Interviewer: The target is a mycothiol-dependent maleylpyruvate isomerase metal-binding domain-containing protein, possibly one domain of it, with this sequence: MDAPTPCSEMPLRALVAHIGGLAQAFRAAADKEFGPLTDTPPEPDTPLSPGWRTEYPRFLAELAESWRDPAAWTGMTRAGGIDLPGEVAGSVALAEVVIHGWDVALATGQNYDCDAATAHACLQHLSQFDTGGTEGMFGPAVPVPDDAPAIDRIAGLSGRDPEWSPR

The starting design is an 87-residue minibinder: QSLLDKFSKKGFPGYDFFAMIVSALERWEEAQKNGKKYKGFGDLSLEEQIDILVKAINNFRNNILSELIEKFDDDDDDDKKKKKKKR

The two are predicted to dock like this:
Amino acid sequence: MDAPTPCSEMPLRALVAHIGGLAQAFRAAADKEFGPLTDTPPEPDTPLSPGWRTEYPRFLAELAESWRDPAAWTGMTRAGGIDLPGEVAGSVALAEVVIHGWDVALATGQNYDCDAATAHACLQHLSQFDTGGTEGMFGPAVPVPDDAPAIDRIAGLSGRDPEWSPR
Amino acid sequence: QSLLDKFSKKGFPGYDFFAMIVSALERWEEAQKNGKKYKGFGDLSLEEQIDILVKAINNFRNNILSELIEKFDDDDDDDKKKKKKKR
Repeated sequence: MDAPTPCSEMPLRALVAHIGGLAQAFRAAADKEFGPLTDTPPEPDTPLSPGWRTEYPRFLAELAESWRDPAAWTGMTRAGGIDLPGEVAGSVALAEVVIHGWDVALATGQNYDCDAATAHACLQHLSQFDTGGTEGMFGPAVPVPDDAPAIDRIAGLSGRDPEWSPR
Repeated sequence: QSLLDKFSKKGFPGYDFFAMIVSALERWEEAQKNGKKYKGFGDLSLEEQIDILVKAINNFRNNILSELIEKFDDDDDDDKKKKKKKR
């Protein structure tokens, strides 16, 4: 769990804790269950819950079920202490799941497989932002050919090297 | 808004999360001002957007996270002793 990840210098343990926090926050956002889960921004030193091996798969199952409800995609909700439309939260949730899924897969020697529709939707989401350059979110974008696979373009737009390896 | 000034730590995924939310909200607000539909997933129906997000979550849970749990199962070493890579 001290292995490095494509997410900058973040060790795998810290990344998994971050994902667990996001799963809970976006599940509450989908249900419009306002409280600490929707109101608390992510913190840099969030410890990995001792029960994460059981809890985080359950949190992800609950997340998926909550976003099946069309009501999650309408109206206003909150995540990270920010008020936002449900459809916006859904788009951000997709990007977080894909990008951090890729991070974990590469850090653990797995292939990251996602279908073309998912990869293209995530790429469409990221392409609407100025994700590269001096003020880009993720850090400087890594150049990737326009005809590269969508997942490699997603990695590049998110400041990751598509050929990253744990070494 | 000085989003980046509030979260100056490079590589902190909370910074990326926060910046993405703000940027996506700005795109949504621009669409509303112009009387246009927000296209976070592109030109997809709600049903298609739901299917995509749910599938992505389940792919991570069933494939990526489950493999991670199997590899780093330090508290349940019975499987670690066998190294079967299942569970």

Where does it sit?

Designer: All structures and binding effects here come from computation, not measurement. The binder's first helix lies against target residues I82, V92, E96, F129 and M137. Its second follows a largely hydrophobic surface that includes the target's W73, L94, L60, V104 and W52. The loop between these helices also touches the target.

Interviewer: What does D to H at position 73 of the binder do?

Designer: Computed binding stays about the same, so the starting design stands. This residue follows the second helix. The aspartate only grazes the target's R53, and histidine finds no lasting partner, so there seems little to lose.

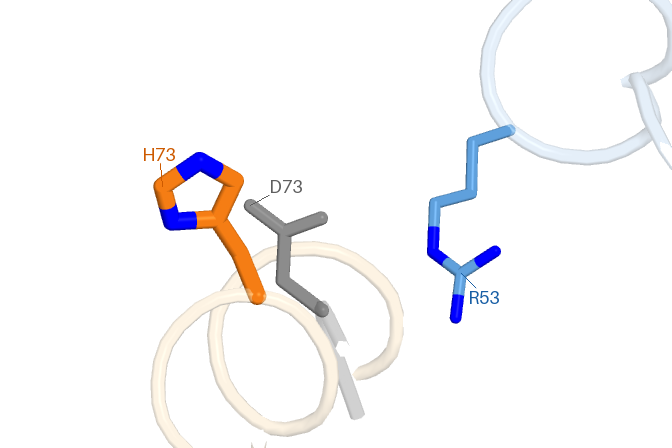
D to H at position 73, with the old side chain in gray, the new in orange and the target's R53 in blue. Throughout, dashed lines are the polar contacts of just the one model drawn; the discussion ignores those that don't recur across predictions.

Interviewer: And M to H at position 20?

Designer: It is predicted to stabilize the complex, giving a new best design so far. In the first helix, methionine rests against the target's V92, A95, F129, M137 and F138. Histidine keeps V92, F129 and M137 and hydrogen bonds to the target's E96 and H125. Its ring can both donate and accept hydrogen bonds, which probably suits this partly polar pocket. Elsewhere, binder residues F17 and I21 lose some packing, while binder D76 gains a salt bridge to target R53.

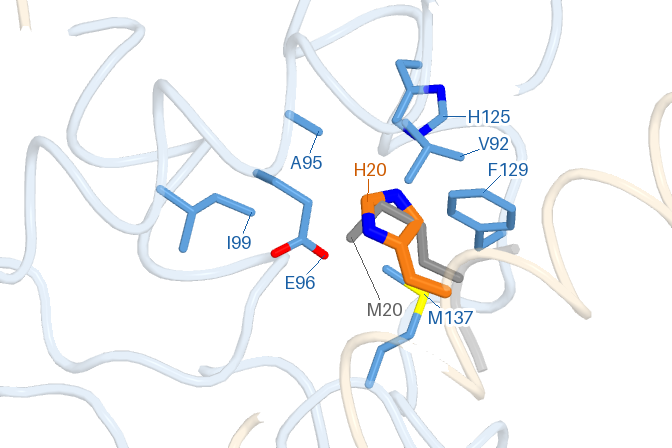
M to H at position 20, among target residues including V92, E96, H125 and F129.

Interviewer: What about H to F at position 20 with K to E at position 71?

Designer: Computed binding goes down, and neither mutation is kept. Phenylalanine reaches the target's I99 and L126 but cannot hydrogen bond to E96 or H125. Late in the second helix, glutamate loses lysine's hydrogen bond to the backbone of target T108. Either loss could matter, and this trial cannot separate them.

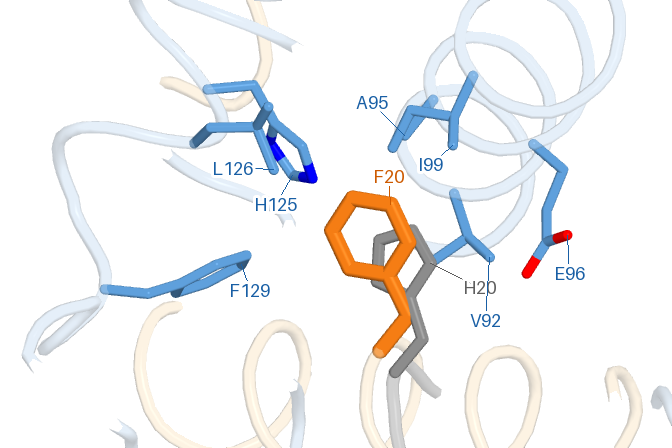
H to F at position 20, with target residues including E96, I99, H125 and L126.

Interviewer: How do F to L at position 41 and K to M at position 84 fare?

Designer: The predicted effect is neutral, and both are dropped. In the connecting loop, the smaller leucine retains the target's S91, L94 and A121 but gives up W73 and G90. Position 84, in the binder's third helix, has no persistent target contact with either side chain.

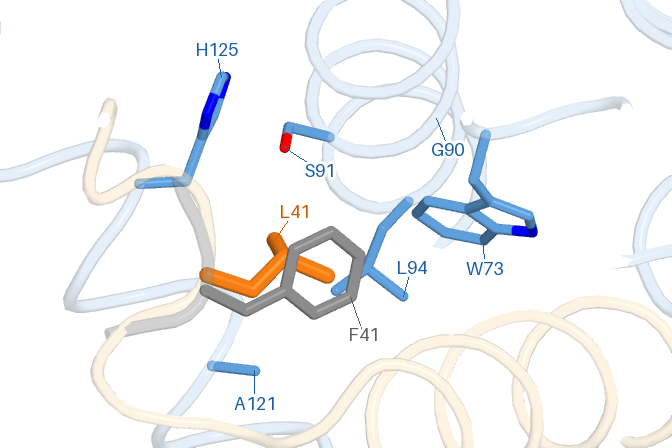
F to L at position 41, with target residues including W73, S91, L94 and A121.

Interviewer: And R to E at position 87?

Designer: Computed binding hardly moves, so arginine stays. This reverses the charge of the binder's last side chain, but neither version steadily engages the target.

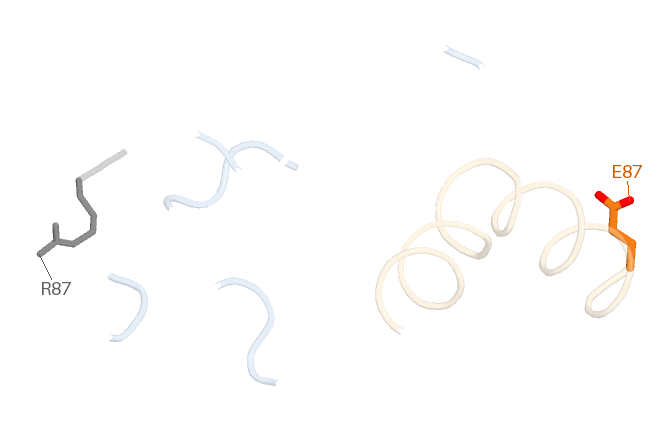
R to E at position 87, with the old binder overlaid on the new pose and no target residue near enough to draw.

Interviewer: What happens with F to Q at position 18?

Designer: It is predicted to boost binding and joins H20 in the best design so far. Phenylalanine at this first-helix position leans on the target's I82. Glutamine preserves that contact, adds target P41 and hydrogen bonds to the backbone of target G80. An amide plausibly suits a spot where backbone is available for bonding. Nearby contacts shift too and may contribute: binder G14 and Y15 gain hydrogen bonds to target G139 and E96, respectively.

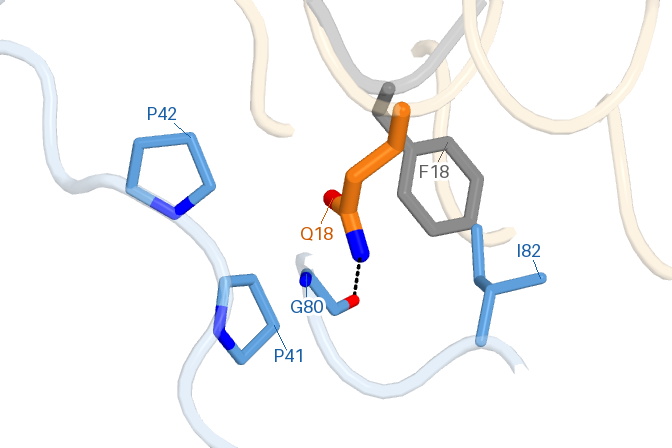
F to Q at position 18, beside the target's P41, P42, G80 and I82.

Interviewer: What about F to Q at position 12 with I to M at position 52?

Designer: Predicted binding is essentially unchanged, and neither is carried forward. Just before the first helix, phenylalanine contacts the target's M10, H18 and P44, whereas glutamine merely brushes P44. In the second helix, methionine meets the same target residues as isoleucine: L94, A117, T118 and A121. The contacts do not make clear why the lost packing costs so little.

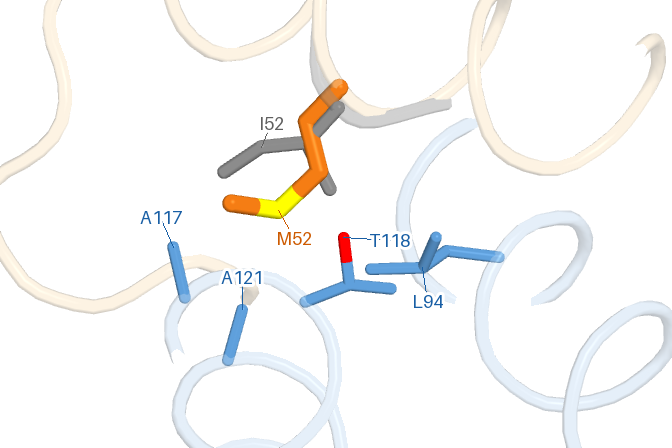
I to M at position 52, with the target's L94, A117, T118 and A121.

Interviewer: And S to N at position 23?

Designer: Computed binding holds level, so serine remains. Both small polar side chains lie against the target's F129 and M137 from the first helix, and asparagine's amide adds no hydrogen bond to the target.

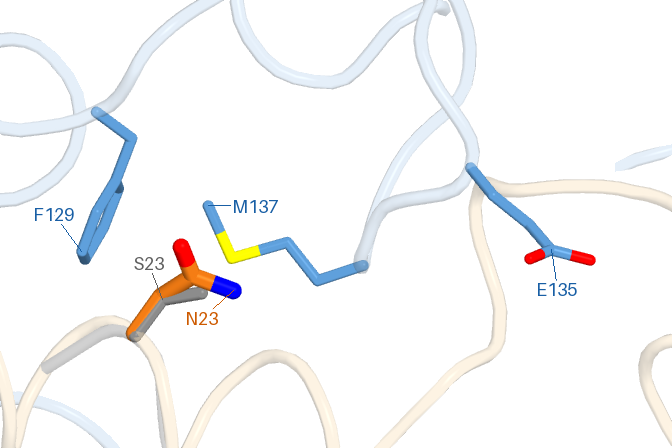
S to N at position 23, near the target's F129, E135 and M137.

Interviewer: What does P to H at position 13 do?

Designer: It has little predicted effect and is not kept. At the start of the first helix, proline's backbone hydrogen bonds to target S8, while histidine rests against target E9 instead. This looks like an even trade at the edge of the site.

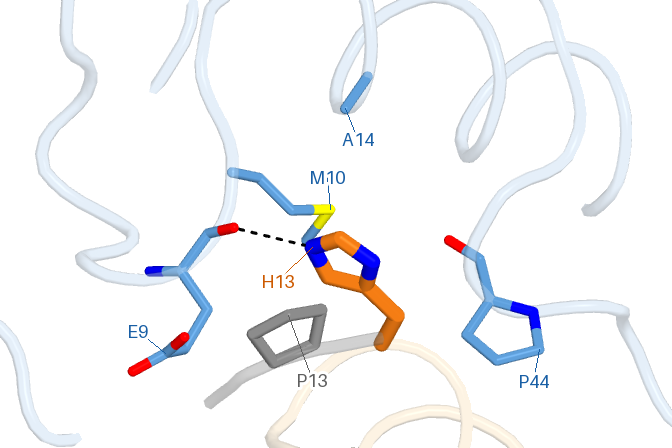
P to H at position 13, with the old binder overlaid on the new pose and the target's E9, M10, A14 and P44.

Interviewer: How about D to R at position 16 with I to V at position 52?

Designer: The predicted effect is positive, and both enter the best design so far. In the first helix, aspartate has a backbone hydrogen bond to target M137. Arginine lies against M137 and forms a salt bridge with target E96, so a long, positive side chain plausibly fits better near that acid. At position 52, the shorter valine loses target L94, keeps A117, T118 and A121, and gains a hydrogen bond from its backbone to T118. Because the mutations come together, neither can take the credit alone.

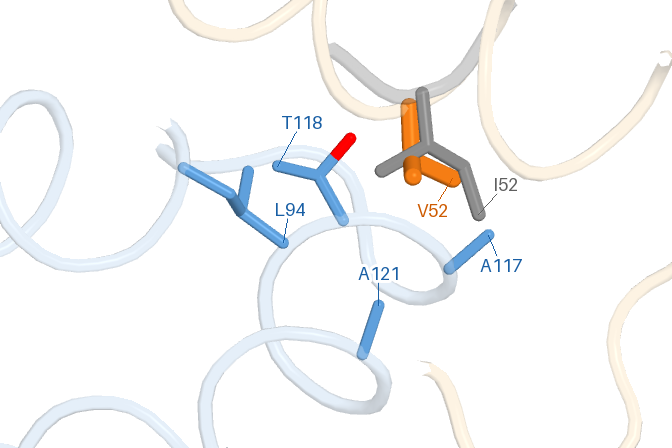
I to V at position 52, with the target's L94, A117, T118 and A121.

Interviewer: And L to M at position 65?

Designer: The complex is predicted to be about as stable as before, so leucine stays. From the second helix, it touches the target's Y56 and P57, while methionine touches W52, P57 and L60. This hydrophobic patch appears to accept either shape.

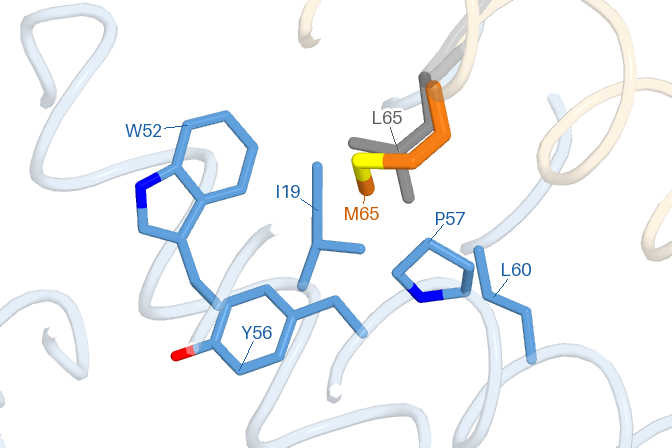
L to M at position 65, among the target's I19, W52, Y56, P57 and L60.

Interviewer: What comes of S to A at position 23 with I to V at position 64?

Designer: Computed binding is much the same, and both are set aside. Alanine keeps serine's contacts with the target's F129 and M137, suggesting that the hydroxyl is dispensable. In the second helix, valine still nestles against the target's V104, A105 and Y112. It loses isoleucine's packing with target Q110 but preserves the backbone hydrogen bond to it.

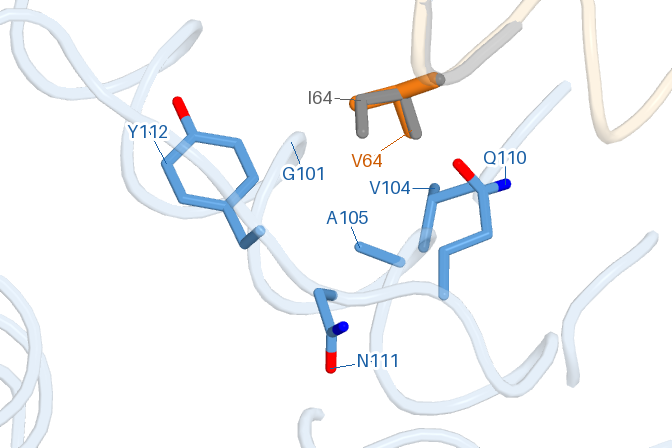
I to V at position 64, with target residues including V104, A105, Q110 and Y112.

Interviewer: What about F to L at position 41 by itself?

Designer: The predicted effect is again neutral, and phenylalanine is retained. Here both side chains reach the target's W73, S91 and L94, with leucine exchanging G90 for A121. Both trials suggest that a hydrophobic side chain can serve here without an aromatic ring.

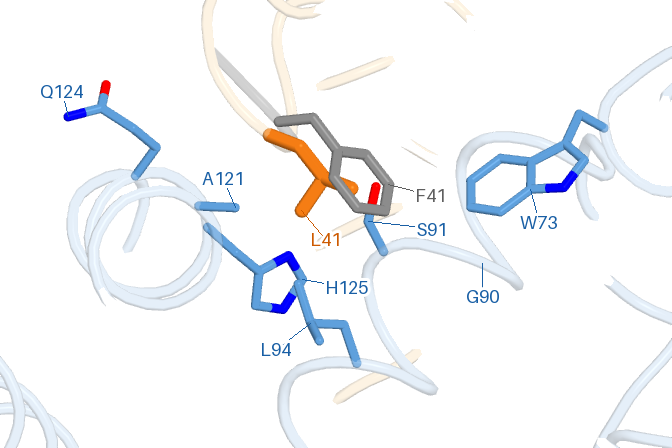
F to L at position 41, with target residues including W73, G90, S91, L94 and A121.

Interviewer: And I to R at position 50 with F to Y at position 72?

Designer: They leave computed binding about where it is, so neither is adopted. Arginine, in the second helix, keeps isoleucine's contacts with the target's R68 and W73 and hydrogen bonds to the R68 backbone. In the following loop, tyrosine touches target M1 as phenylalanine does, and its backbone bonds to target R53. Added hydrogen bonds need not help, perhaps because they replace bonds to water.

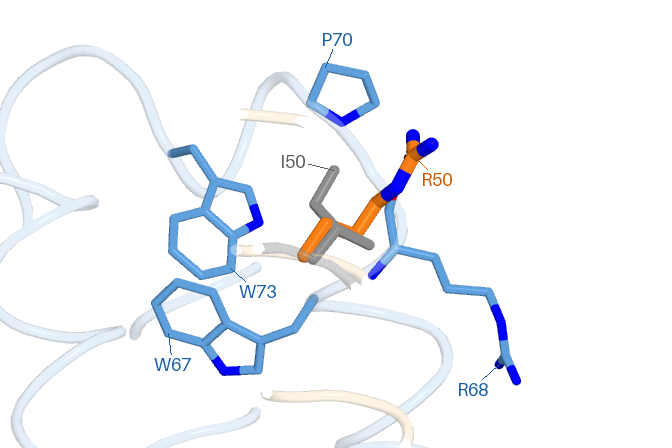
I to R at position 50, beside the target's W67, R68, P70 and W73.

Interviewer: What does D to P at position 73 do?

Designer: Predicted binding shows no real change, and aspartate stays. Proline's backbone hydrogen bonds to target R53, which aspartate only skims. As with histidine earlier, this loop position seems indifferent to the swap.

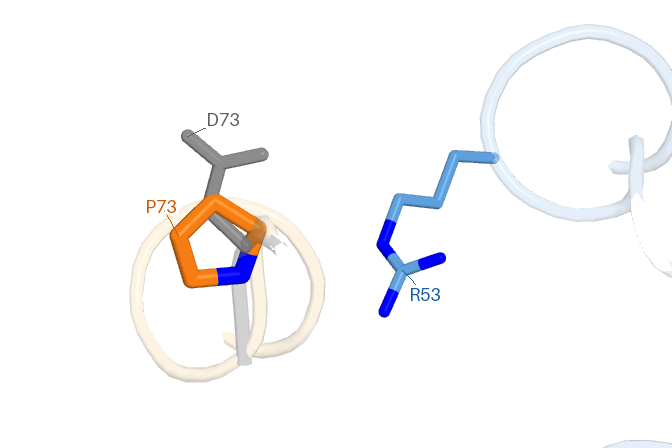
D to P at position 73, near the target's R53.

Interviewer: Which design is best overall?

Designer: The one combining D to R at position 16, F to Q at position 18, M to H at position 20 and I to V at position 52. Its computed binding is far better than the starting design's, and its interface is predicted with confidence. Its sequence is: QSLLDKFSKKGFPGYRFQAHIVSALERWEEAQKNGKKYKGFGDLSLEEQIDVLVKAINNFRNNILSELIEKFDDDDDDDKKKKKKKR

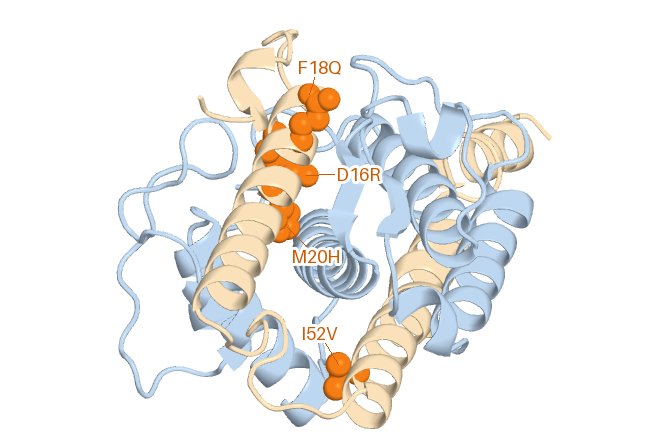
The whole final complex, with the target in pale blue, the binder in pale orange and side chains that differ from the start as orange spheres.

Interviewer: So what does this target want from a binder?

Designer: The predictions favor hydrophobic packing with well-placed polar groups in the first helix. That means histidine at position 20 for the target's E96 and H125, and glutamine at 18 for the backbone of target G80. Arginine at 16, facing target E96, is favored jointly with valine at 52.

Much of the modelled packing comes from the binder's aromatic F17, W28, Y38 and F60 and aliphatic L53, I57 and I69, though no trial varies them. Binder positions 41, 64 and 65 tolerate similar hydrophobic side chains, and the mutations at 23, 73, 84 and 87 offer no predicted gain. What the predictions disfavor is giving up the hydrogen bonds of binder H20 and K71 together, even in exchange for new hydrophobic contacts.